Student: The target is a DUF551 domain-containing protein from Pseudomonadota: MSHLKDKLPKNWVLIQEEKESIFSNELKRELILGHVLFDKKAVAIARKEGEDDILFFFENQEDQYAEVHLTWNHETNPIWPSTLLFRSFNDWKKTIEDDDSE

The starting minibinder is: MSPEEIFRRYEELKREIGNPSPLVLQAFVYFERFLETDDPSERRFYRRWIRQLIKNLKERDPEEYEYFKDVLEAMLEELKKR

Predicted starting complex, target first:
Amino acid sequence: MSHLKDKLPKNWVLIQEEKESIFSNELKRELILGHVLFDKKAVAIARKEGEDDILFFFENQEDQYAEVHLTWNHETNPIWPSTLLFRSFNDWKKTIEDDDSE
Amino acid sequence: MSPEEIFRRYEELKREIGNPSPLVLQAFVYFERFLETDDPSERRFYRRWIRQLIKNLKERDPEEYEYFKDVLEAMLEELKKR
């Protein structure tokens, strides 16, 4: 979505629609029972340049956004992959911008 | 608090409540890795994620944050030194 491109924090870029499933399928592959995102339908929105930190969107839940560090490895402990939960895009964006200014 | 004191206090607190949330567990794993690595890019990665995990904990489970506060704040201070 072109509007979202203009709103992303520095060093974050949109994930192209044709590449979205690469990231959402990888998230599903890394999740095991017990993870906070297990069995939830995710849409990959944005990626931090040069890293495997991905912003995912979740329709119809209170925490609509998650930032996840994808490892591209199988996980055996459900605390991984590392996940930050946010109620809105602006809550996530503010956290990123506050951390960048520190 | 030294890193050794931080981990010792963490283990004591952990015994009293049983199973900390994933945010706390991940912060301490990343802190151990932060202390072990000599790679500046890995240090920056772990520092960022630890800060964000603690912020996320504070917003989502303020009671658990308060319970671990002394060790979490000591951890944040150690991140500044390195």
């Amino acid at each position: 979505m072109s509007h979202l491109k203009d709103k992303l924090p520095k060093n974050w870029v949109l994930i192209q629609e044709e590449k979205e499933s690469i990231f959402s399928n990888e998230l599903k592959r890394e999740l095991i029972l017990g993870h906070v995102l297990f069995d939830k339908k995710a849409v990959a929105i944005a990626r931090k340049e040069g890293e495997d930190d991905i912003l995912f969107f979740f329709e119809n839940q209170e925490d609509q956004y998650a930032e996840v560090h994808l490892t591209w490895n199988h996980e055996t402990n459900p605390i991984w992959p590392s996940t930050l939960l946010f109620r809105s895009f602006n809550d996530w964006k503010k956290t990123i911008e506050d951390d960048d200014s520190e | 608090m030294s890193p050794e004191e931080i981990f010792r206090r963490y283990e004591e607190l952990k015994r009293e409540i049983g199973n900390p949330s994933p945010l706390v567990l991940q912060a301490f794993v990343y802190f151990e890795r932060f202390l072990e690595t000599d790679d500046p890019s890995e240090r920056r990665f772990y520092r960022r994620w630890i800060r964000q995990l603690i912020k996320n904990l504070k917003e989502r489970d303020p009671e658990e944050y308060e319970y671990f506060k002394d060790v979490l704040e000591a951890m944040l201070e150690e991140l500044k030194k390195r």

Tutor: Both the structures and the verdicts on whether binding strengthens, weakens or holds steady come from computation, not measurement.

Student: What happens with the binder replacements Y to T at position 30, Q to H at position 52 and N to Y at position 56?

Tutor: Predicted affinity decreases sharply. In the starting binder, Y30 lies against the target's W80 and hydrogen-bonds to S82. Binder Q52 and N56 touch target L84, and N56 also bonds to the L85 backbone. The variant cannot be placed reliably, and no single replacement can be blamed.

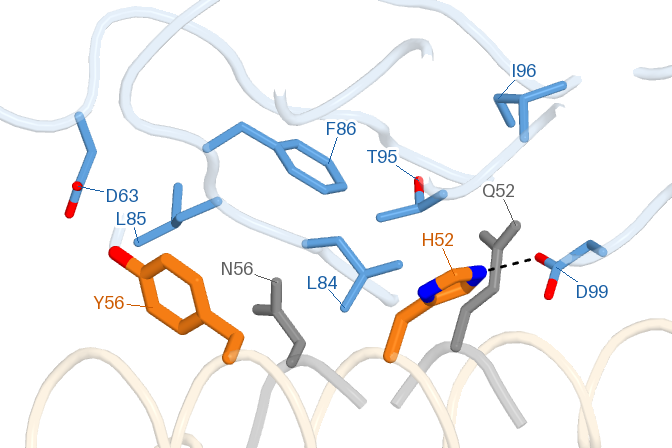
Q to H at position 52 and N to Y at position 56 near target L84 and L85, with old side chains gray, new ones orange and target residues blue. Dashes in these pictures mark polar contacts in a single prediction; the discussion ignores those that don't recur across predictions.

Student: And L to F at position 23 with Q to G at position 52?

Tutor: Predicted affinity decreases. Either residue at position 23 only grazes target T83, while glycine gives up most of glutamine's contact with target L84. Glycine may also loosen the helix, but this variant cannot separate the replacements.

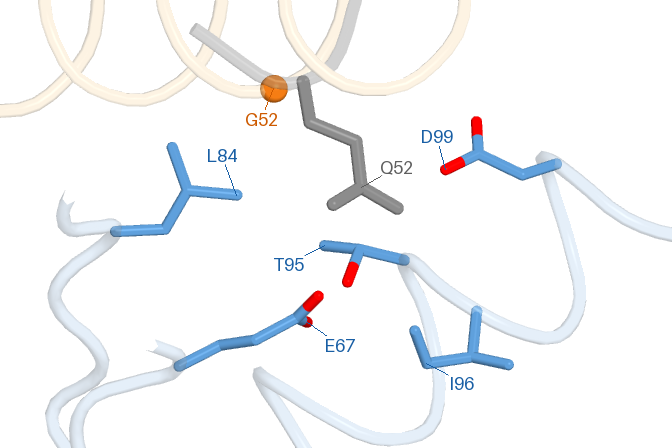
Q to G at position 52, near target L84 and T95.

Student: What about Q to L at position 26, K to R at position 55 and R to K at position 60?

Tutor: Predicted affinity increases, making this the running best. Leucine loses a hydrogen bond to the target's I79 backbone but still rests on I79, W80 and S82, a largely nonpolar patch that may suit it. Position 55 trades a salt bridge with target E102 for one with D98 and touches T95. Position 60 keeps its bridge to target D63.

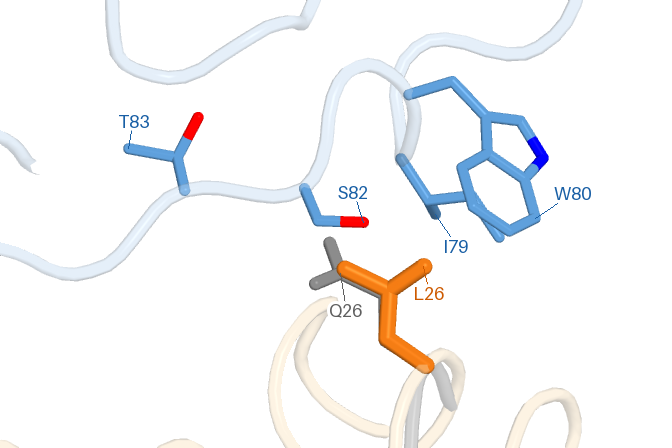
Q to L at position 26, beside target I79, W80 and S82.

Student: How about Y to A at position 30, R to Y at position 51 and Q to H at position 52?

Tutor: There is a large decrease in predicted affinity, and no dependable bound structure. The replacements remove the ring that meets target W80 and the charge that pairs with target D99, and alter a contact with L84. Any of these could matter.

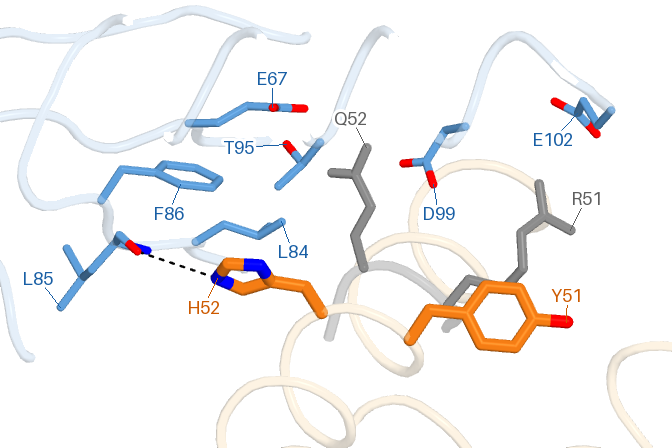
R to Y at position 51 and Q to H at position 52, near target L84 and D99.

Student: What does W to Q at position 49 do alone?

Tutor: Predicted affinity decreases steeply. The tryptophan spans the target's D53, E67, V68, H69, S82 and L84. With glutamine, no convincing arrangement emerges, probably because a smaller, polar side chain cannot cover that surface.

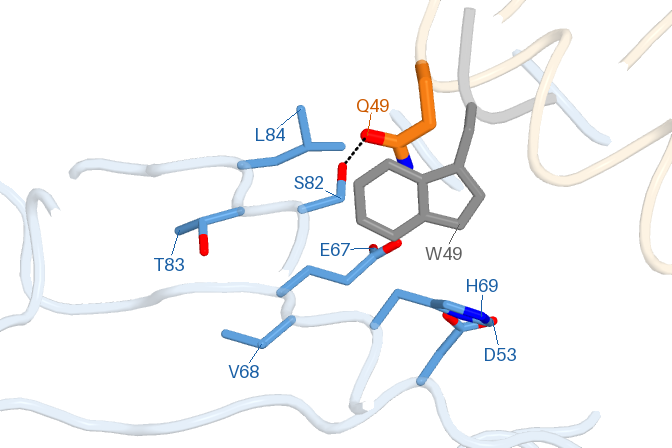
W to Q at position 49, facing target E67, H69 and L84.

Student: And L to A at position 53?

Tutor: It decreases predicted affinity. Leucine sits against target L84, which alanine hardly reaches. Binder P22 and L26 also lose touch with target I79, suggesting that leucine's bulk helps seat the neighboring helix.

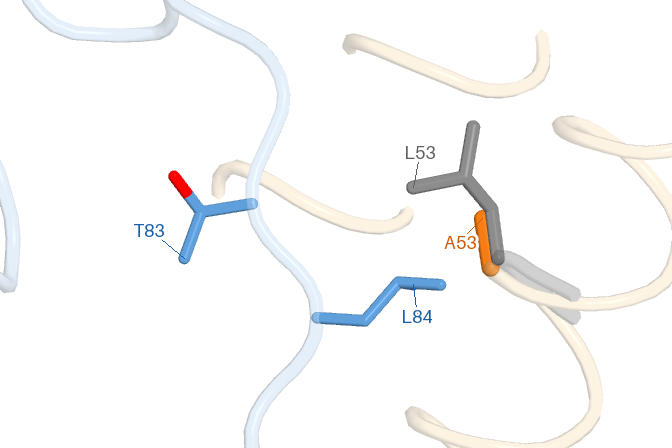
L to A at position 53, beside target T83 and L84.

Student: How does F to Y at position 45 fare?

Tutor: Predicted affinity decreases greatly. Tyrosine keeps the contact with target H69 and adds hydrogen bonds to it and D53. However, binder R48 loses its salt bridge to D53, and binder W49 loses target V68. The hydroxyl may disturb more than its bonds repay.

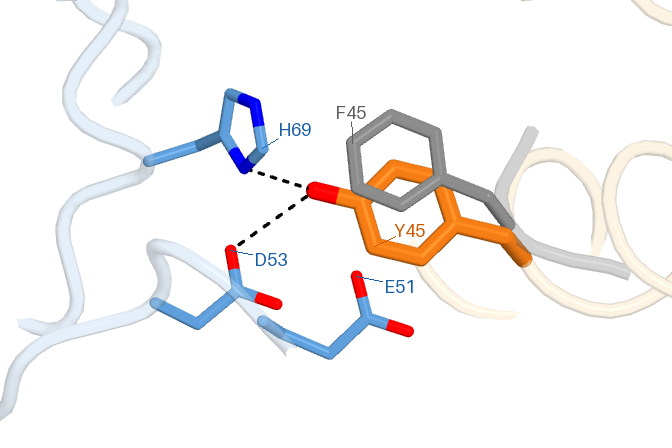
F to Y at position 45, near target D53 and H69.

Student: What about going back, K to R at position 60?

Tutor: Predicted affinity is essentially unchanged, so lysine stays. Both positive side chains pair with target D63 and touch L85. The earlier gain therefore probably comes from position 26, position 55 or both.

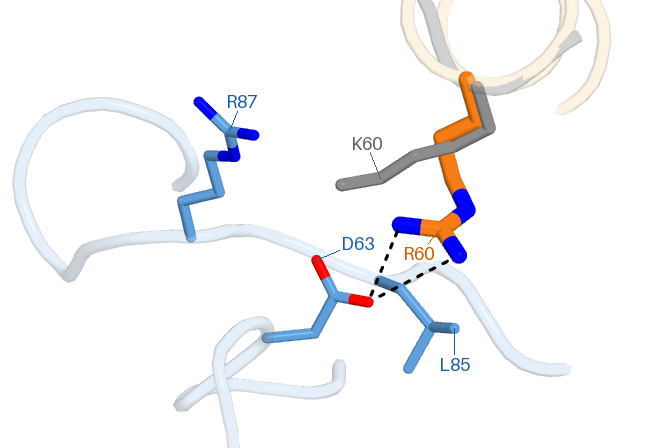
K to R at position 60, near target D63 and L85.

Student: And L to F at position 26?

Tutor: A large decrease in predicted affinity follows. Both residues meet the target's I79, W80 and S82, so the contacts do not explain it. The larger, rigid ring may fit less comfortably.

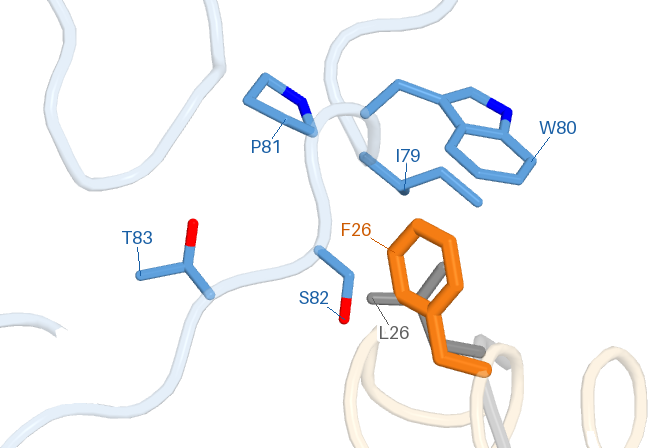
L to F at position 26, beside target I79, W80 and S82.

Student: What does L to F at position 23 do by itself?

Tutor: Predicted affinity increases, and this becomes the running best. Where leucine only brushes target T83, phenylalanine makes a nonpolar contact with L85. Binder R48 also gains target T95 and I96, leaving both its D53 bridge and the like-charged target K48. This points to glycine as the problem in the earlier pairing, although the background differs.

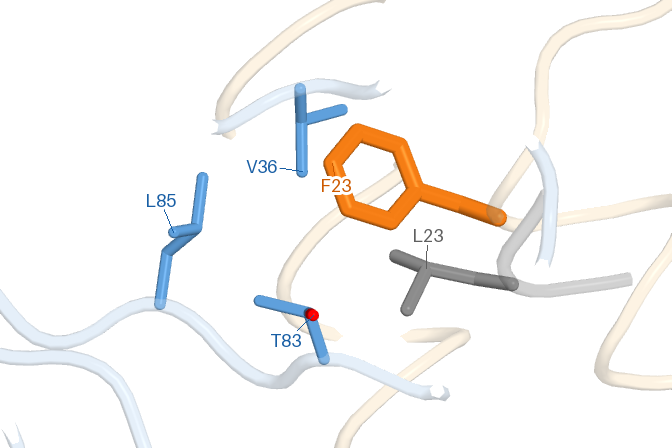
L to F at position 23, near target V36, T83 and L85.

Student: What about F to K at position 45 with R to E at position 48?

Tutor: Predicted affinity decreases sharply, with no trustworthy placement of the binder. The ring against target H69 is gone, as is the arginine that bridges to target E67. Glutamate would plausibly be repelled there, though its effect is not isolated.

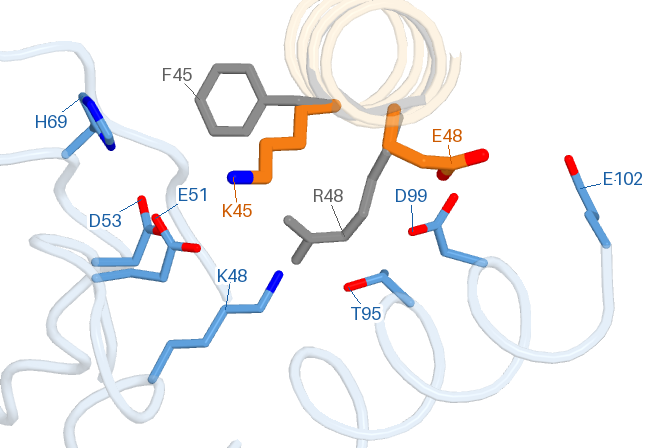
F to K at position 45 and R to E at position 48, overlaid on the earlier design's pose near target D53, H69 and D99.

Student: And V to L at position 24 with R to K at position 44?

Tutor: This pair increases predicted affinity, and both join the running best. Position 24 has no persistent target contact either way. Lysine still touches target D99 but lacks arginine's salt bridges to D99 and D100, so the contacts leave the gain unexplained.

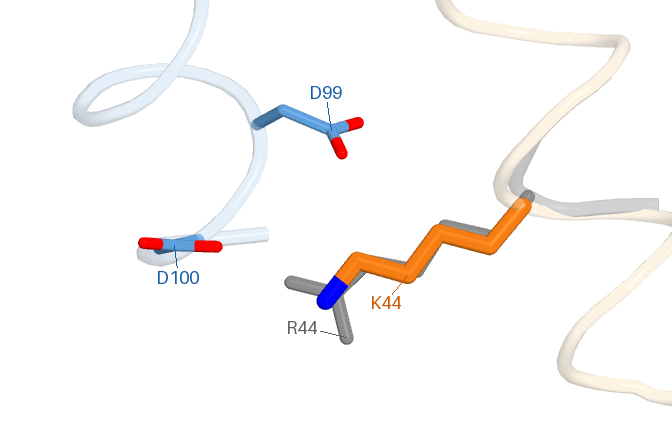
R to K at position 44, near target D99 and D100.

Student: How about Q to Y at position 52?

Tutor: Predicted affinity decreases. Tyrosine touches target L84 and T95 as glutamine does, but binder R48 loses target I96, and binder R55 loses its hold on the target's F86 and L85 backbone. Despite new contacts elsewhere, the ring may crowd its neighbors.

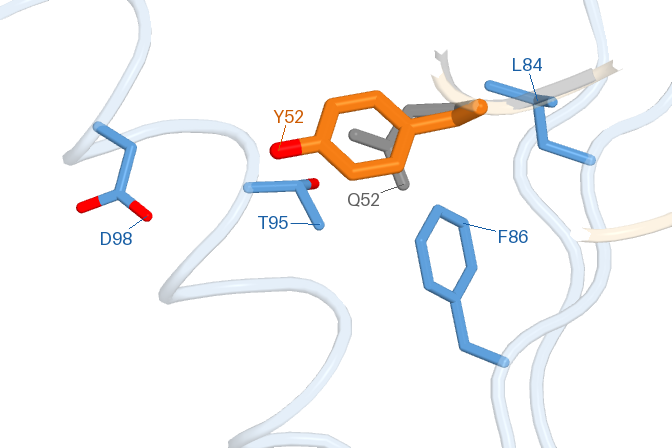
Q to Y at position 52, near target L84, F86 and T95.

Student: What comes of I to V at position 17, R to E at position 33 and W to Q at position 49?

Tutor: The decrease in predicted affinity is large. Position 17 has no lasting target contact, and position 33 loses only a glancing one with target W80. Glutamine at 49 retains target L84 but loses E67, S82 and T83. It is the likeliest cause, given its earlier effect alone.

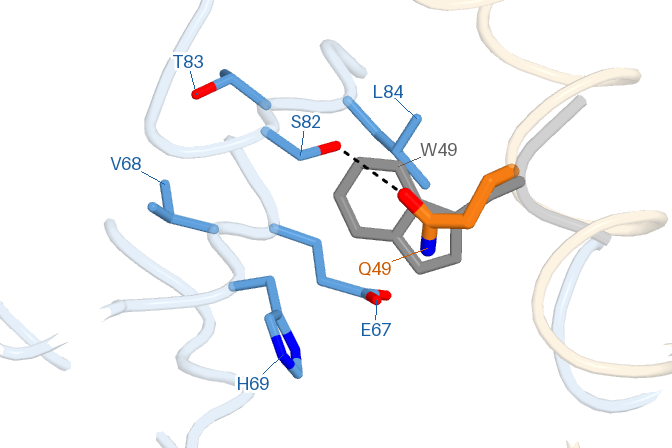
W to Q at position 49, near target E67, S82, T83 and L84.

Student: And P to A at position 22?

Tutor: Predicted affinity holds about level, and proline stays. Both touch target I79, so either small nonpolar residue seems adequate.

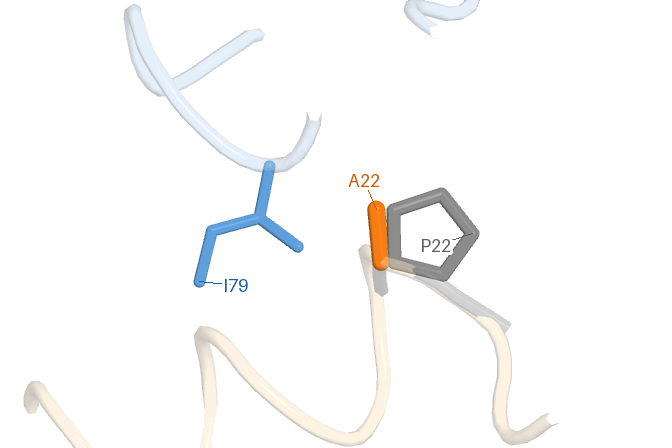
P to A at position 22, beside target I79.

Student: What about F to L at position 45 with R to L at position 48?

Tutor: Predicted affinity decreases greatly, and the bound arrangement is uncertain. Leucine at 48 cannot reproduce arginine's salt bridge to target E67 or hydrogen bond to T95, and at 45 it offers target H69 no aromatic ring. Nonpolar bulk alone seems insufficient for this pair.

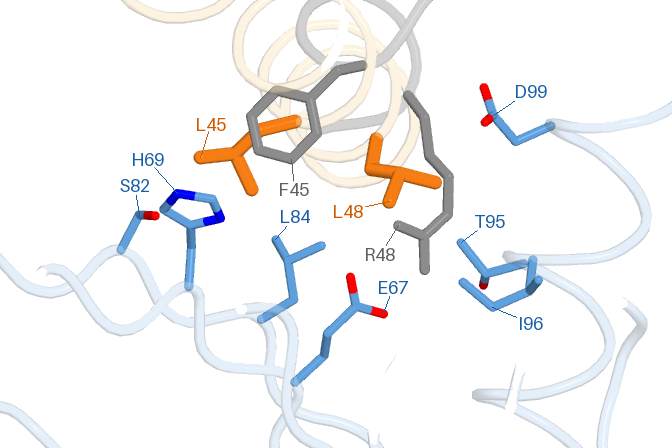
F to L at position 45 and R to L at position 48, near target E67, H69 and T95.

Student: And L to Q at position 26, Q to D at position 52 and K to R at position 60?

Tutor: Together they decrease predicted affinity steeply. Glutamine regains the bond to the target's I79 backbone but misses W80. Aspartate still touches target L84 and T95, yet brings negative charge toward an acidic region. Either could be responsible, since the replacement at 60 keeps its bridge to target D63 and is about neutral alone.

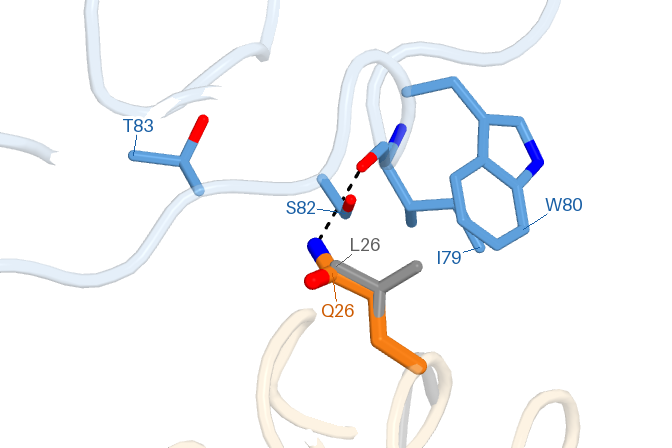
L to Q at position 26, beside target I79, W80 and S82.

Student: Which design is best overall?

Tutor: The one carrying F23, L24, L26, K44, R55 and K60, whose predicted affinity is far above the starting binder's: MSPEEIFRRYEELKREIGNPSPFLLLAFVYFERFLETDDPSERKFYRRWIRQLIRNLKEKDPEEYEYFKDVLEAMLEELKKR

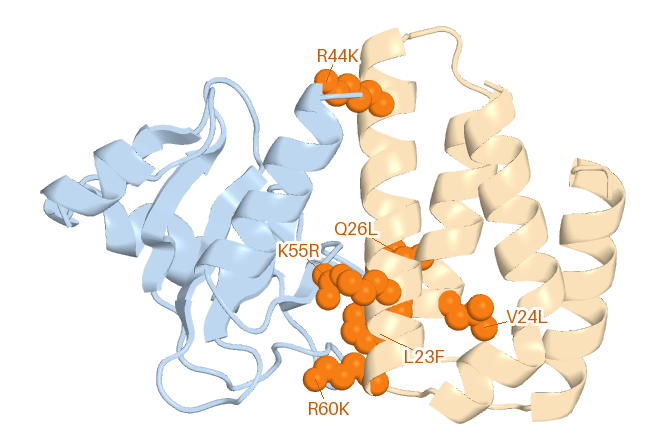
The final complex, with the target pale blue, the binder pale orange and side chains that differ from the start as orange spheres.

Student: What does this target want from a binder?

Tutor: The predictions favor close nonpolar packing bordered by positive charge. On the binder's second helix, that means phenylalanine at 23 against target L85, and a small residue at 22, leucine at 26 and probably tyrosine at 30 over the target's I79, W80 and S82.

On the third helix, they favor tryptophan at 49, phenylalanine at 45 against target H69, and glutamine at 52 and leucine at 53 against target L84. Binder R48, R51 and K60 pair with target E67, E102 and D63, with arginine serving about equally at 60. Binder R55 and N56 bond to the target's L85 backbone.

They disfavor shrinking binder position 49 or 53, an aromatic ring at 26 or 52, and a hydroxyl on the ring at 45. Acidic residues at 48 or 52 also look unfavorable, though that evidence comes only from combined replacements.